A lysine set among acidic neighbours on a strand is the most distinctive residue of this site, which also takes in a nearby loop. The target is a bacterial hydrogenase formation chaperone of the HypC/HybG/HupF family, and the binder is an antibody Fv. All structures and effects on binding here are computed from predicted complexes, not measured.

Target: MCLAVPLEIKEILDNERAVAIQGSAEMEINISLVENPAAGDFVIVHAGFAIETLDIIEAEARLDLFKEMTTE

Starting Fv: VH: EVQLQQSGAELVKPGASVKLSCTASGFALLRYAMHWVKQRPEQGLEWIGRILPKSGDTKYDPKFQGKATITADTSSNTAYLQLSSLTSEDTAVYYCARDTSMKYWGQGTTLTVSS VL: DIVLTQSQKFMSTSVGDRVSVTCKASQNVGNDLAWYQQKPGQSPKALIYSASTRMSGVPDRFTGSGSGTDFTLTISNVQSEDLAEYFCQQDHGFPFTFGGGTKLEIK

Predicted structure:
């Protein structure tokens, strides 16, 4: 199973594009598939597209699961 | 066209409070980080803080905690800066700016605090 | 706090010249550095973000370079309308901070 690691939207570029971050890594993503994307949102990205918006509590839970998977 | 229209100049007495506004047009305030910046002659530019309007999350320079309160009203597309317990040190031009990298700026609001 | 130092407070040049405005960060800020132009009586205008990305509508004679701690705004073929003060700013860590500014005079 592939655990999708949440990314934070750093900056909205236009209706279709944003810059997302995790740690020091930045990438441009497509945001056309999610509703009302905004700076500060946490998103799940697949194939360069944001496919789901998470709240902070859910984002932290997924990051914790990712850490557990990578320590095995 | 992205525009940030700030409220007009203010002349206020020490000890009072003031609330400055920054109204966005050409974009939804909800989507973008909004910043406030203070400029005094010979003091340069000082970042006050920013709000993420969707979540209401704020960050402030510690120098402005207790002095400044940043809010946003997404229904009116307007961000606000409230300054309390005004002193002569608060006399400055105040700017609002959009985006984490502050790409778009308002025209500035001059605040004069004078007894 | 991350301190940004613009060592030259004043610079004087002539139309057609090339000038370089420098900004030094007290710690590594990656590429999280922007450049602003402020003409007399006006609000700041963004020129460069992410160290080297030009804002739309900014002439290509404005070039941002550097990363980490040492950054440069280069203005080639300087024009009379480039009379302004230039500031760097970091968005790497809170609080965000600005350089002290460099005033460019055109002779």
């Amino acid at each position: 199973m592939c655990l999708a690691v949440p990314l934070e939207i750093k900056e909205i570029l236009d209706n279709e594009r944003a810059v997302a971050i995790q740690g020091s890594a930045e990438m441009e993503i497509n945001i056309s598939l999610v509703e009302n994307p905004a700076a500060g949102d946490f998103v799940i990205v697949h194939a360069g597209f944001a496919i789901e918006t998470l709240d902070i509590i859910e984002a932290e839970a997924r990051l914790d699961l990712f850490k557990e998977m990578t320590t095995e | 066209e992205v525009q940030l229209q700030q409220s007009g100049a203010e002349l206020v007495k020490p000890g009072a409070s003031v609330k400055l506004s920054c109204t966005a047009s050409g974009f939804a305030l909800l989507r973008y980080a909004m910043h406030w910046v203070k400029q005094r002659p010979e003091q340069g530019l000082e970042w006050i803080g920013r709000i993420l309007p969707k979540s209401g999350d704020t960050k402030y320079d510690p120098k402005f905690q207790g002095k400044a309160t940043i809010t946003a009203d997404t229904s009116s597309n307007t961000a606000y800066l409230q300054l309390s317990s005004l002193t002569s040190e608060d006399t400055a031009v105040y700017y609002c700016a959009r985006d984490t990298s502050m790409k778009y700026w308002g025209q500035g609001t001059t605040l004069t605090v004078s007894s | 706090d991350i301190v940004l130092t613009q060592s030259q407070k004043f610079m004087s040049t002539s139309v057609g010249d090339r000038v370089s405005v420098t900004c030094k960060a007290s710690q590594n800020v990656g590429n999280d550095l922007a450049w602003y132009q402020q003409k007399p009586g006006q609000s700041p205008k963004a020129l460069i973000y992410s160290a080297s990305t030009r804002m739309s509508g900014v002439p290509d004679r404005f070039t941002g370079s550097g990363s980490g701690t040492d950054f440069t705004l280069t203005i080639s073929n300087v024009q009379s309308e480039d009379l302004a003060e230039y500031f760097c700013q970091q968005d790497h860590g809170f609080p965000f901070t600005f350089g002290g500014g460099t005033k460019l005079e055109i002779k």

Binder residues carry H: or L: for the heavy or light chain, and target residues have no prefix. Numbering is sequential along each chain. Each mutant is compared with the parent, the best design up to that point.

The first mutant combines H:R31P, H:D99E and H:S101R. H:Arg31 in CDR-H1 lies against Pro37 and Ala38 and shares a backbone hydrogen bond with Ala39. In CDR-H3, H:Asp99 rests against Glu11, and H:Ser101 hydrogen-bonds to it. Predicted binding is much weaker, and no reliable complex emerges. Disturbing both the loop and strand contacts may be too much.

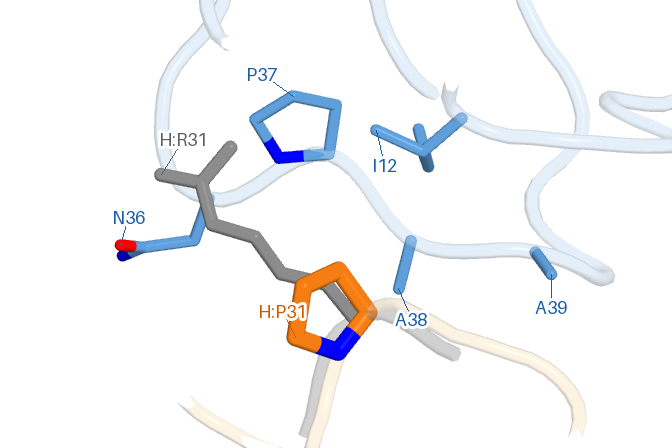
H:R31P near Pro37, Ala38 and Ala39, with the old side chain gray, the new one orange and target residues blue. Each close-up shows one of several predicted models, with close polar atoms joined by dashes; the text goes by what most predictions agree on, which may be fewer bonds.

H:L52Y changes a CDR-H2 leucine that touches Ala39, while L:D91N changes a CDR-L3 aspartate that grazes Lys10. The pair is predicted to strengthen binding and becomes the parent. H:Tyr52 covers Ala39 and Gly40 and hydrogen-bonds to Glu8. L:Asn91 hydrogen-bonds to Lys10 through backbone and side chain, though H:Arg31 no longer packs against Pro37. The added polar contacts probably help, but neither mutation is tested alone.

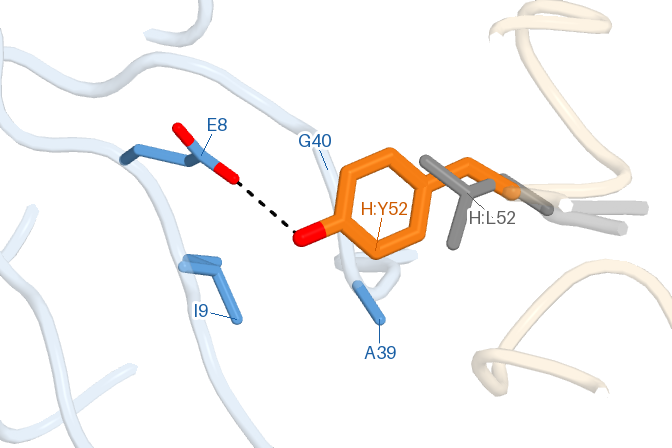
H:L52Y with Glu8, Ala39 and Gly40.

Next come H:A28T and H:L30R in CDR-H1, with L:H92S in CDR-L3. Of the old residues, only H:Leu30 reaches the target, brushing Ala38. This mutant scores above the parent and replaces it. H:Arg30 skims Asn36 and Ala38, and the other two make no lasting contact, so the contacts do not explain the gain.

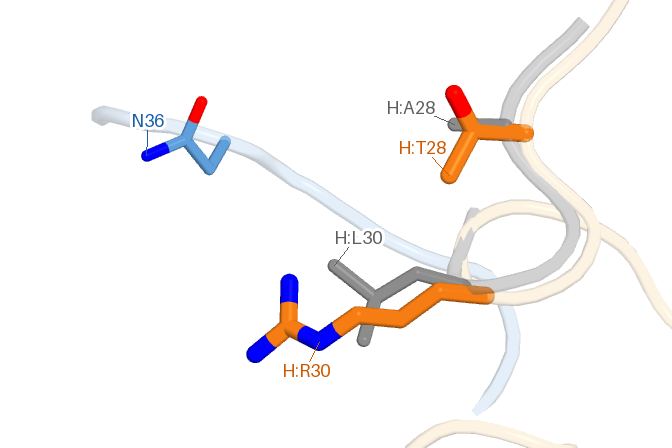
H:L30R and H:A28T near Asn36.

H:S101K replaces the serine bonded to Glu11, and L:D32E lengthens a CDR-L1 aspartate that forms a salt bridge with Lys10 near Glu26. Together they are expected to reduce affinity sharply. H:Lys101 pairs with Glu11, but the serine's hydrogen bonds disappear. Lys10 loses both its salt bridge and its bonds to L:Asn91, which likely outweighs the new ion pair.

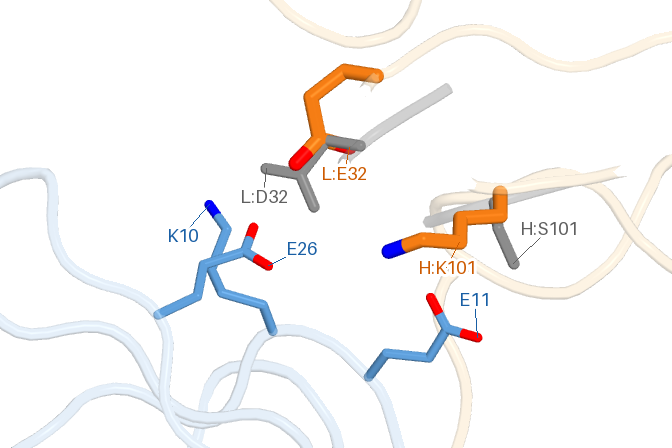
L:D32E and H:S101K around Lys10, Glu11 and Glu26.

In CDR-H2, H:Y52Q replaces the tyrosine spanning Glu8, Ala39 and Gly40, and H:K54F replaces a lysine that lies along Ala38 and forms a salt bridge with Asp41. The mutant scores far below the parent, with no dependable placement on the target. Losing the ring and the positive charge together plausibly unseats this loop.

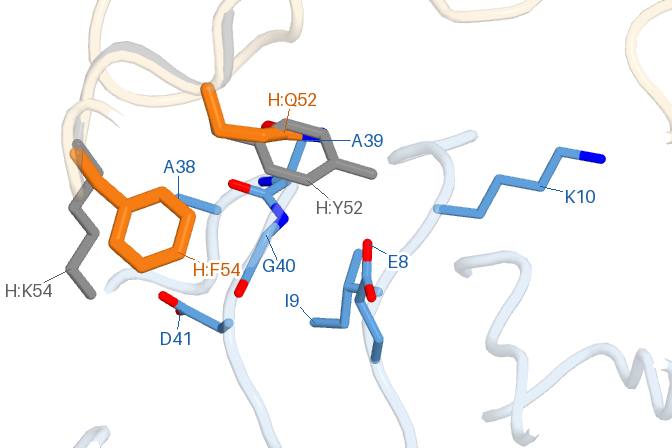
H:Y52Q and H:K54F laid onto the parent's pose, near Glu8, Ala39, Gly40 and Asp41.

H:S101K alone again exchanges the serine that hydrogen-bonds to Glu11. It is predicted to weaken binding greatly. The lysine forms a salt bridge with Glu11 but also brings its charge close to Lys10, whose hydrogen bonds to L:Asn91 vanish even with L:Asp32 left in place. A long cation here appears to disrupt the grip on the neighbouring lysine.

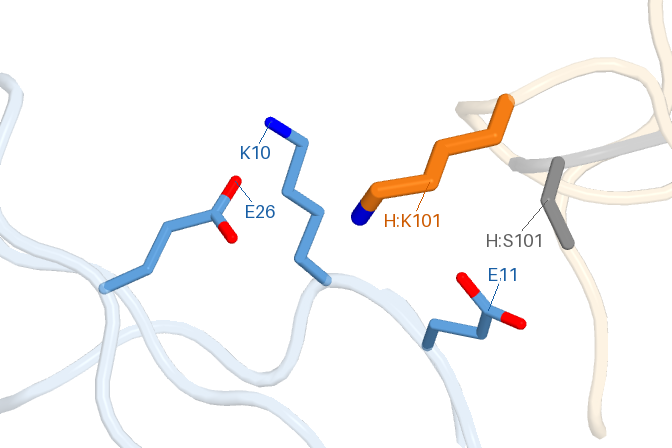
H:S101K beside Lys10 and Glu11.

H:R31S, H:A33G and H:D99W are made together. H:Arg31 hydrogen-bonds to the backbones of Pro37 and Ala39, H:Ala33 just reaches Ala39, and H:Asp99 sits against Glu11. The set is predicted to diminish binding severely, and the Fv's position becomes uncertain. A trimmed CDR-H1 or a bulky tryptophan beside Glu11 could be responsible.

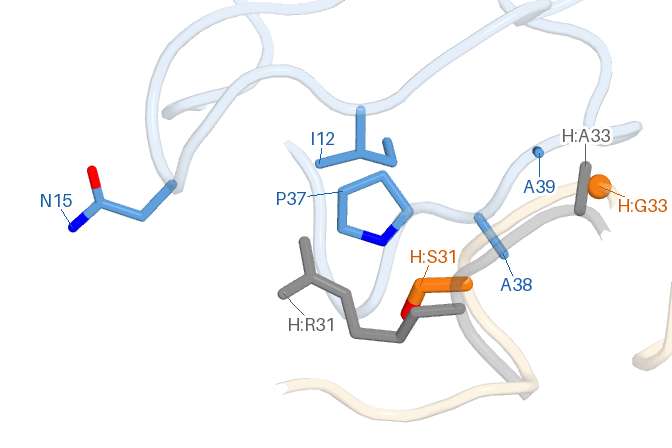
H:R31S and H:A33G near Pro37, Ala38 and Ala39.

Another mutant carries H:R30Y, H:Y52S and H:S101R. These alter a light touch on Asn36 and Ala38, the ring at Glu8, Ala39 and Gly40, and the serine at Glu11. Predicted binding is far weaker, without a trustworthy structure. Serine cannot match the tyrosine's reach, and arginine may repeat the trouble lysine causes at H:101.

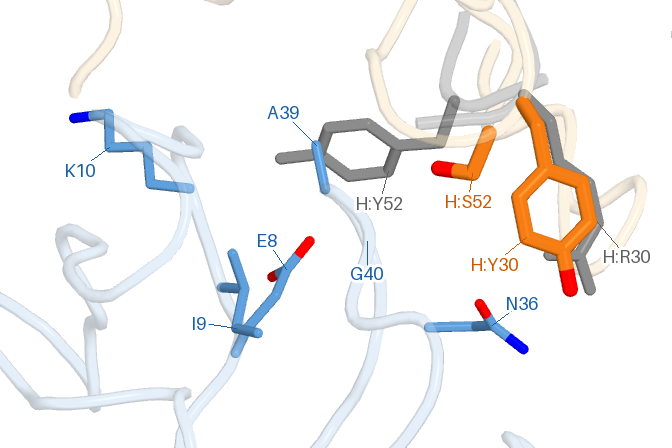
H:Y52S and H:R30Y with Glu8, Asn36, Ala39 and Gly40.

H:R31F, H:Y52R and H:S101D replace the arginine bonded to Pro37 and Ala39, the tyrosine bonded to Glu8, and the serine bonded to Glu11. This combination scores far below the parent and yields no clear binding mode. Aspartate at H:101 would be expected to repel Glu11, although any of the three could contribute.

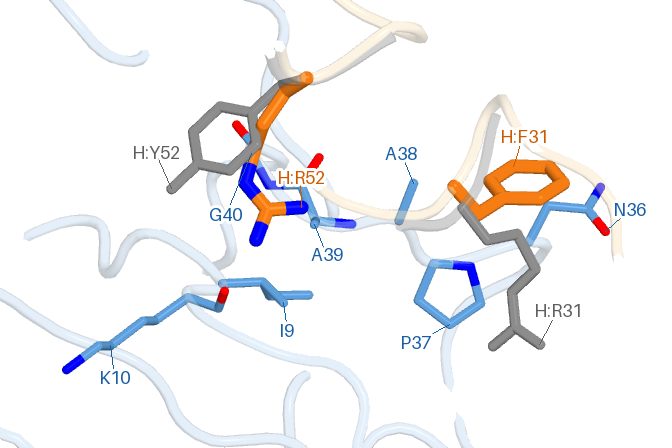
H:Y52R and H:R31F laid onto the parent's pose, near Pro37, Ala38, Ala39 and Gly40.

With H:Y32E, H:K54N and L:D32E, the changes fall on a CDR-H1 tyrosine resting against Ile12 and on the salt-bridge partners of Asp41 and Lys10. A large drop in affinity is expected, and the complex cannot be modelled with confidence. Glutamate is a poor partner for hydrophobic Ile12, and asparagine cannot balance the charge of Asp41, so several losses probably add up.

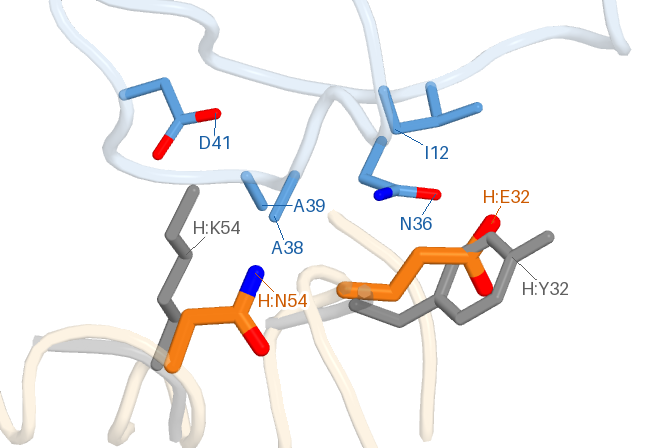
H:K54N and H:Y32E laid onto the parent's pose, near Ile12, Ala38 and Asp41.

The single mutation H:K54L swaps the lysine that contacts Ala38 and Asp41 for a hydrophobic residue. It is predicted to weaken binding drastically, leaving the docking unresolved. Leucine offers carbon for packing but no charge, which suggests that the salt bridge matters.

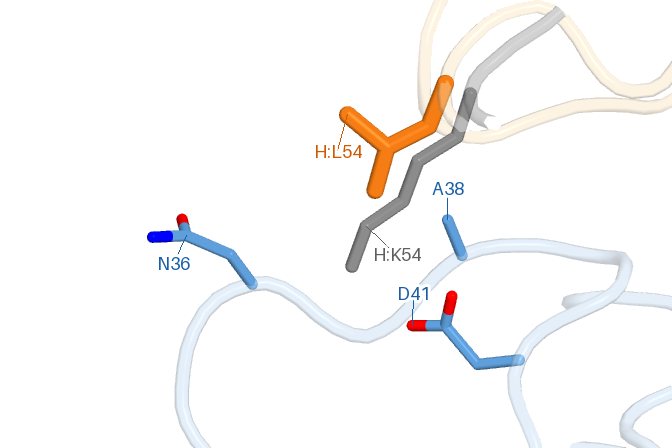
H:K54L near Asn36, Ala38 and Asp41.

H:T100A shortens a CDR-H3 threonine that leans on Lys10 and hydrogen-bonds to its backbone. The change is expected to enhance affinity, and this mutant becomes the parent. Alanine gives up the hydrogen bond but still touches Lys10, and L:Asn91 now packs against that lysine too. The smaller side chain may let Lys10 settle more snugly between the chains.

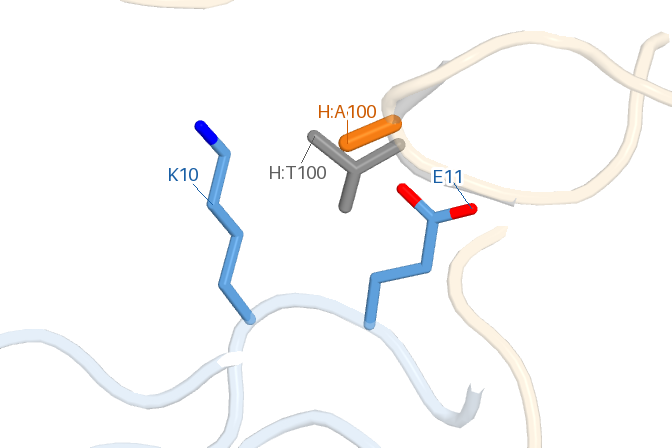
H:T100A beside Lys10 and Glu11.

On this parent, H:K54L is repeated, with the lysine still lying along Ala38 and paired with Asp41. Once more, predicted binding is much weaker. This time the contacts can be read: leucine only brushes Ala38 and has no hold on Asp41, supporting the need for a long, positive side chain.

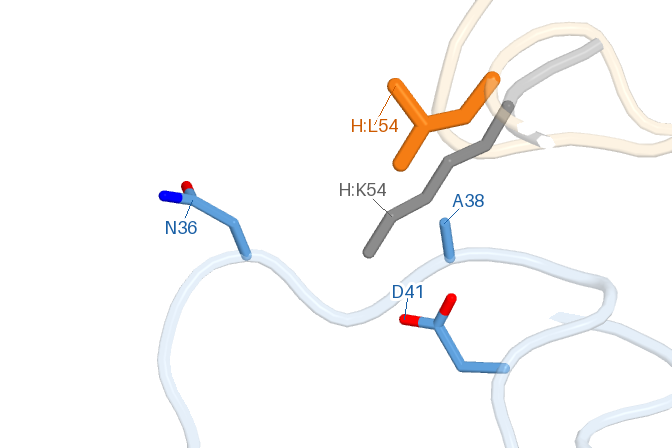
H:K54L in the H:Ala100 background, with Ala38 and Asp41.

H:D99V removes the negative charge that sits against the like charge of Glu11. It scores far below the parent, and no convincing arrangement is found. The contacts do not account for this. The aspartate may help shape CDR-H3, so an apparent repulsion is not necessarily worth removing.

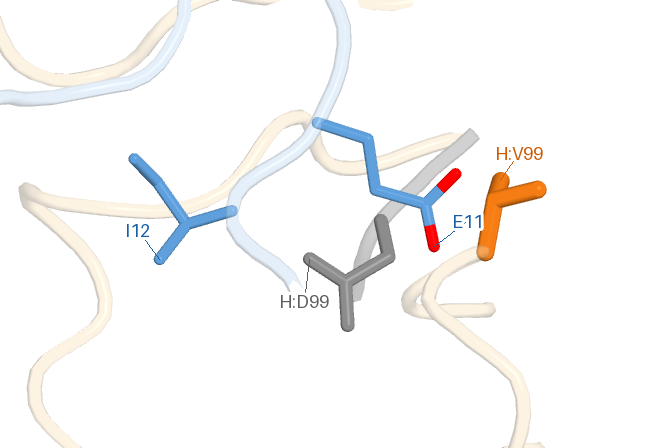
H:D99V near Glu11 and Ile12.

H:Y52L and H:A100T restore two starting residues, replacing the tyrosine against Glu8, Ala39 and Gly40 and the alanine against Lys10. The double reversion is predicted to diminish binding greatly. Leucine keeps only Ala39. Threonine regains its bond to the Lys10 backbone, but L:Asn91 loses its packing and backbone hydrogen bond there, consistent with crowding around that lysine.

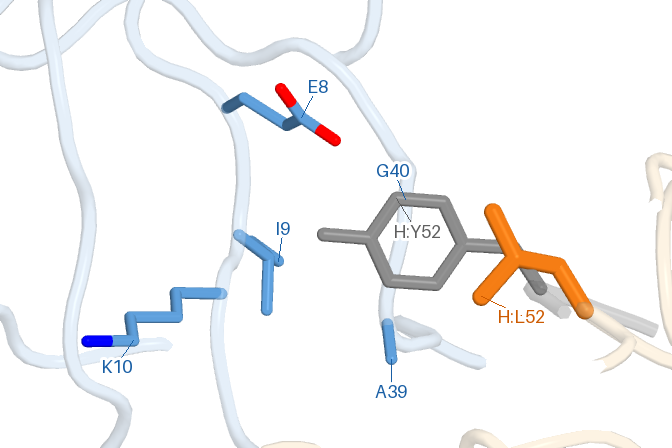
H:Y52L with Glu8, Ala39 and Gly40.

L:N91Y puts a ring in place of the asparagine that packs against Lys10 and hydrogen-bonds to it. Predicted binding is essentially unchanged, and the parent stays. Tyrosine retains only the backbone hydrogen bond, suggesting that this bond counts for more than the side-chain contacts.

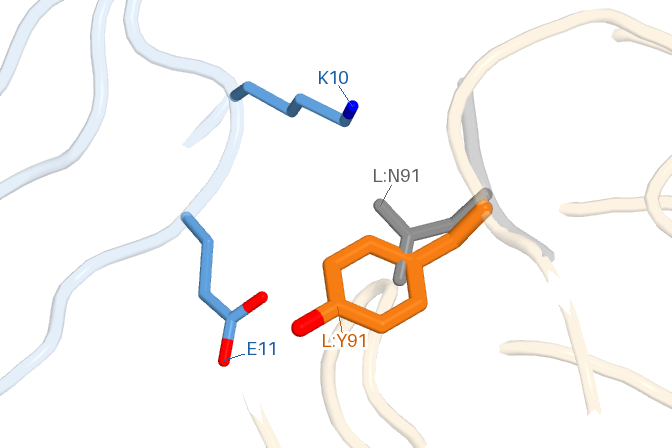
L:N91Y near Lys10 and Glu11.

The best design is the H:T100A mutant, which also carries H:A28T, H:L30R, H:L52Y, L:D91N and L:H92S. It scores far above the starting Fv, and its interface is predicted with confidence.

Final Fv: VH: EVQLQQSGAELVKPGASVKLSCTASGFTLRRYAMHWVKQRPEQGLEWIGRIYPKSGDTKYDPKFQGKATITADTSSNTAYLQLSSLTSEDTAVYYCARDASMKYWGQGTTLTVSS VL: DIVLTQSQKFMSTSVGDRVSVTCKASQNVGNDLAWYQQKPGQSPKALIYSASTRMSGVPDRFTGSGSGTDFTLTISNVQSEDLAEYFCQQNSGFPFTFGGGTKLEIK

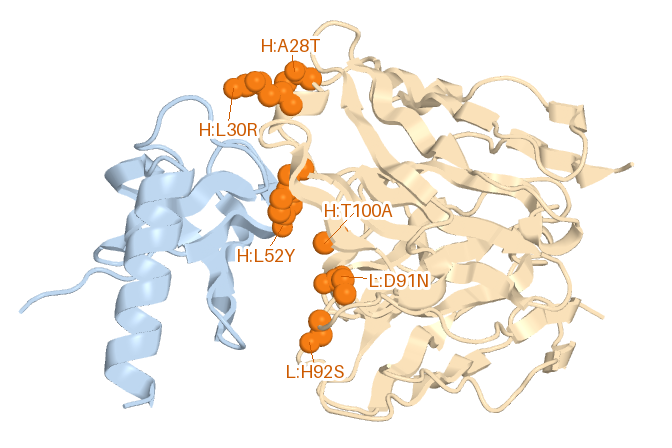
The final complex, with the target pale blue, the binder pale orange and side chains that differ from the start as orange spheres.

The predictions favor a binder that surrounds Lys10 with a short acid at L:32, a small side chain at H:100 and a backbone hydrogen bond from L:91, where asparagine or tyrosine serves. At Glu11 they favor serine at H:101 and aspartate at H:99, alongside a salt bridge from H:Lys103. Tyrosine at H:52 bridges Glu8 to Ala39 and Gly40, and lysine at H:54 pairs with Asp41. H:Arg31 holds the backbones of Pro37 and Ala39 while H:Tyr32 covers Ile12, though these two are only changed alongside other mutations. The clearest things to avoid are an uncharged residue at H:54, a long cation at H:101 and a hydrophobic replacement for H:Asp99.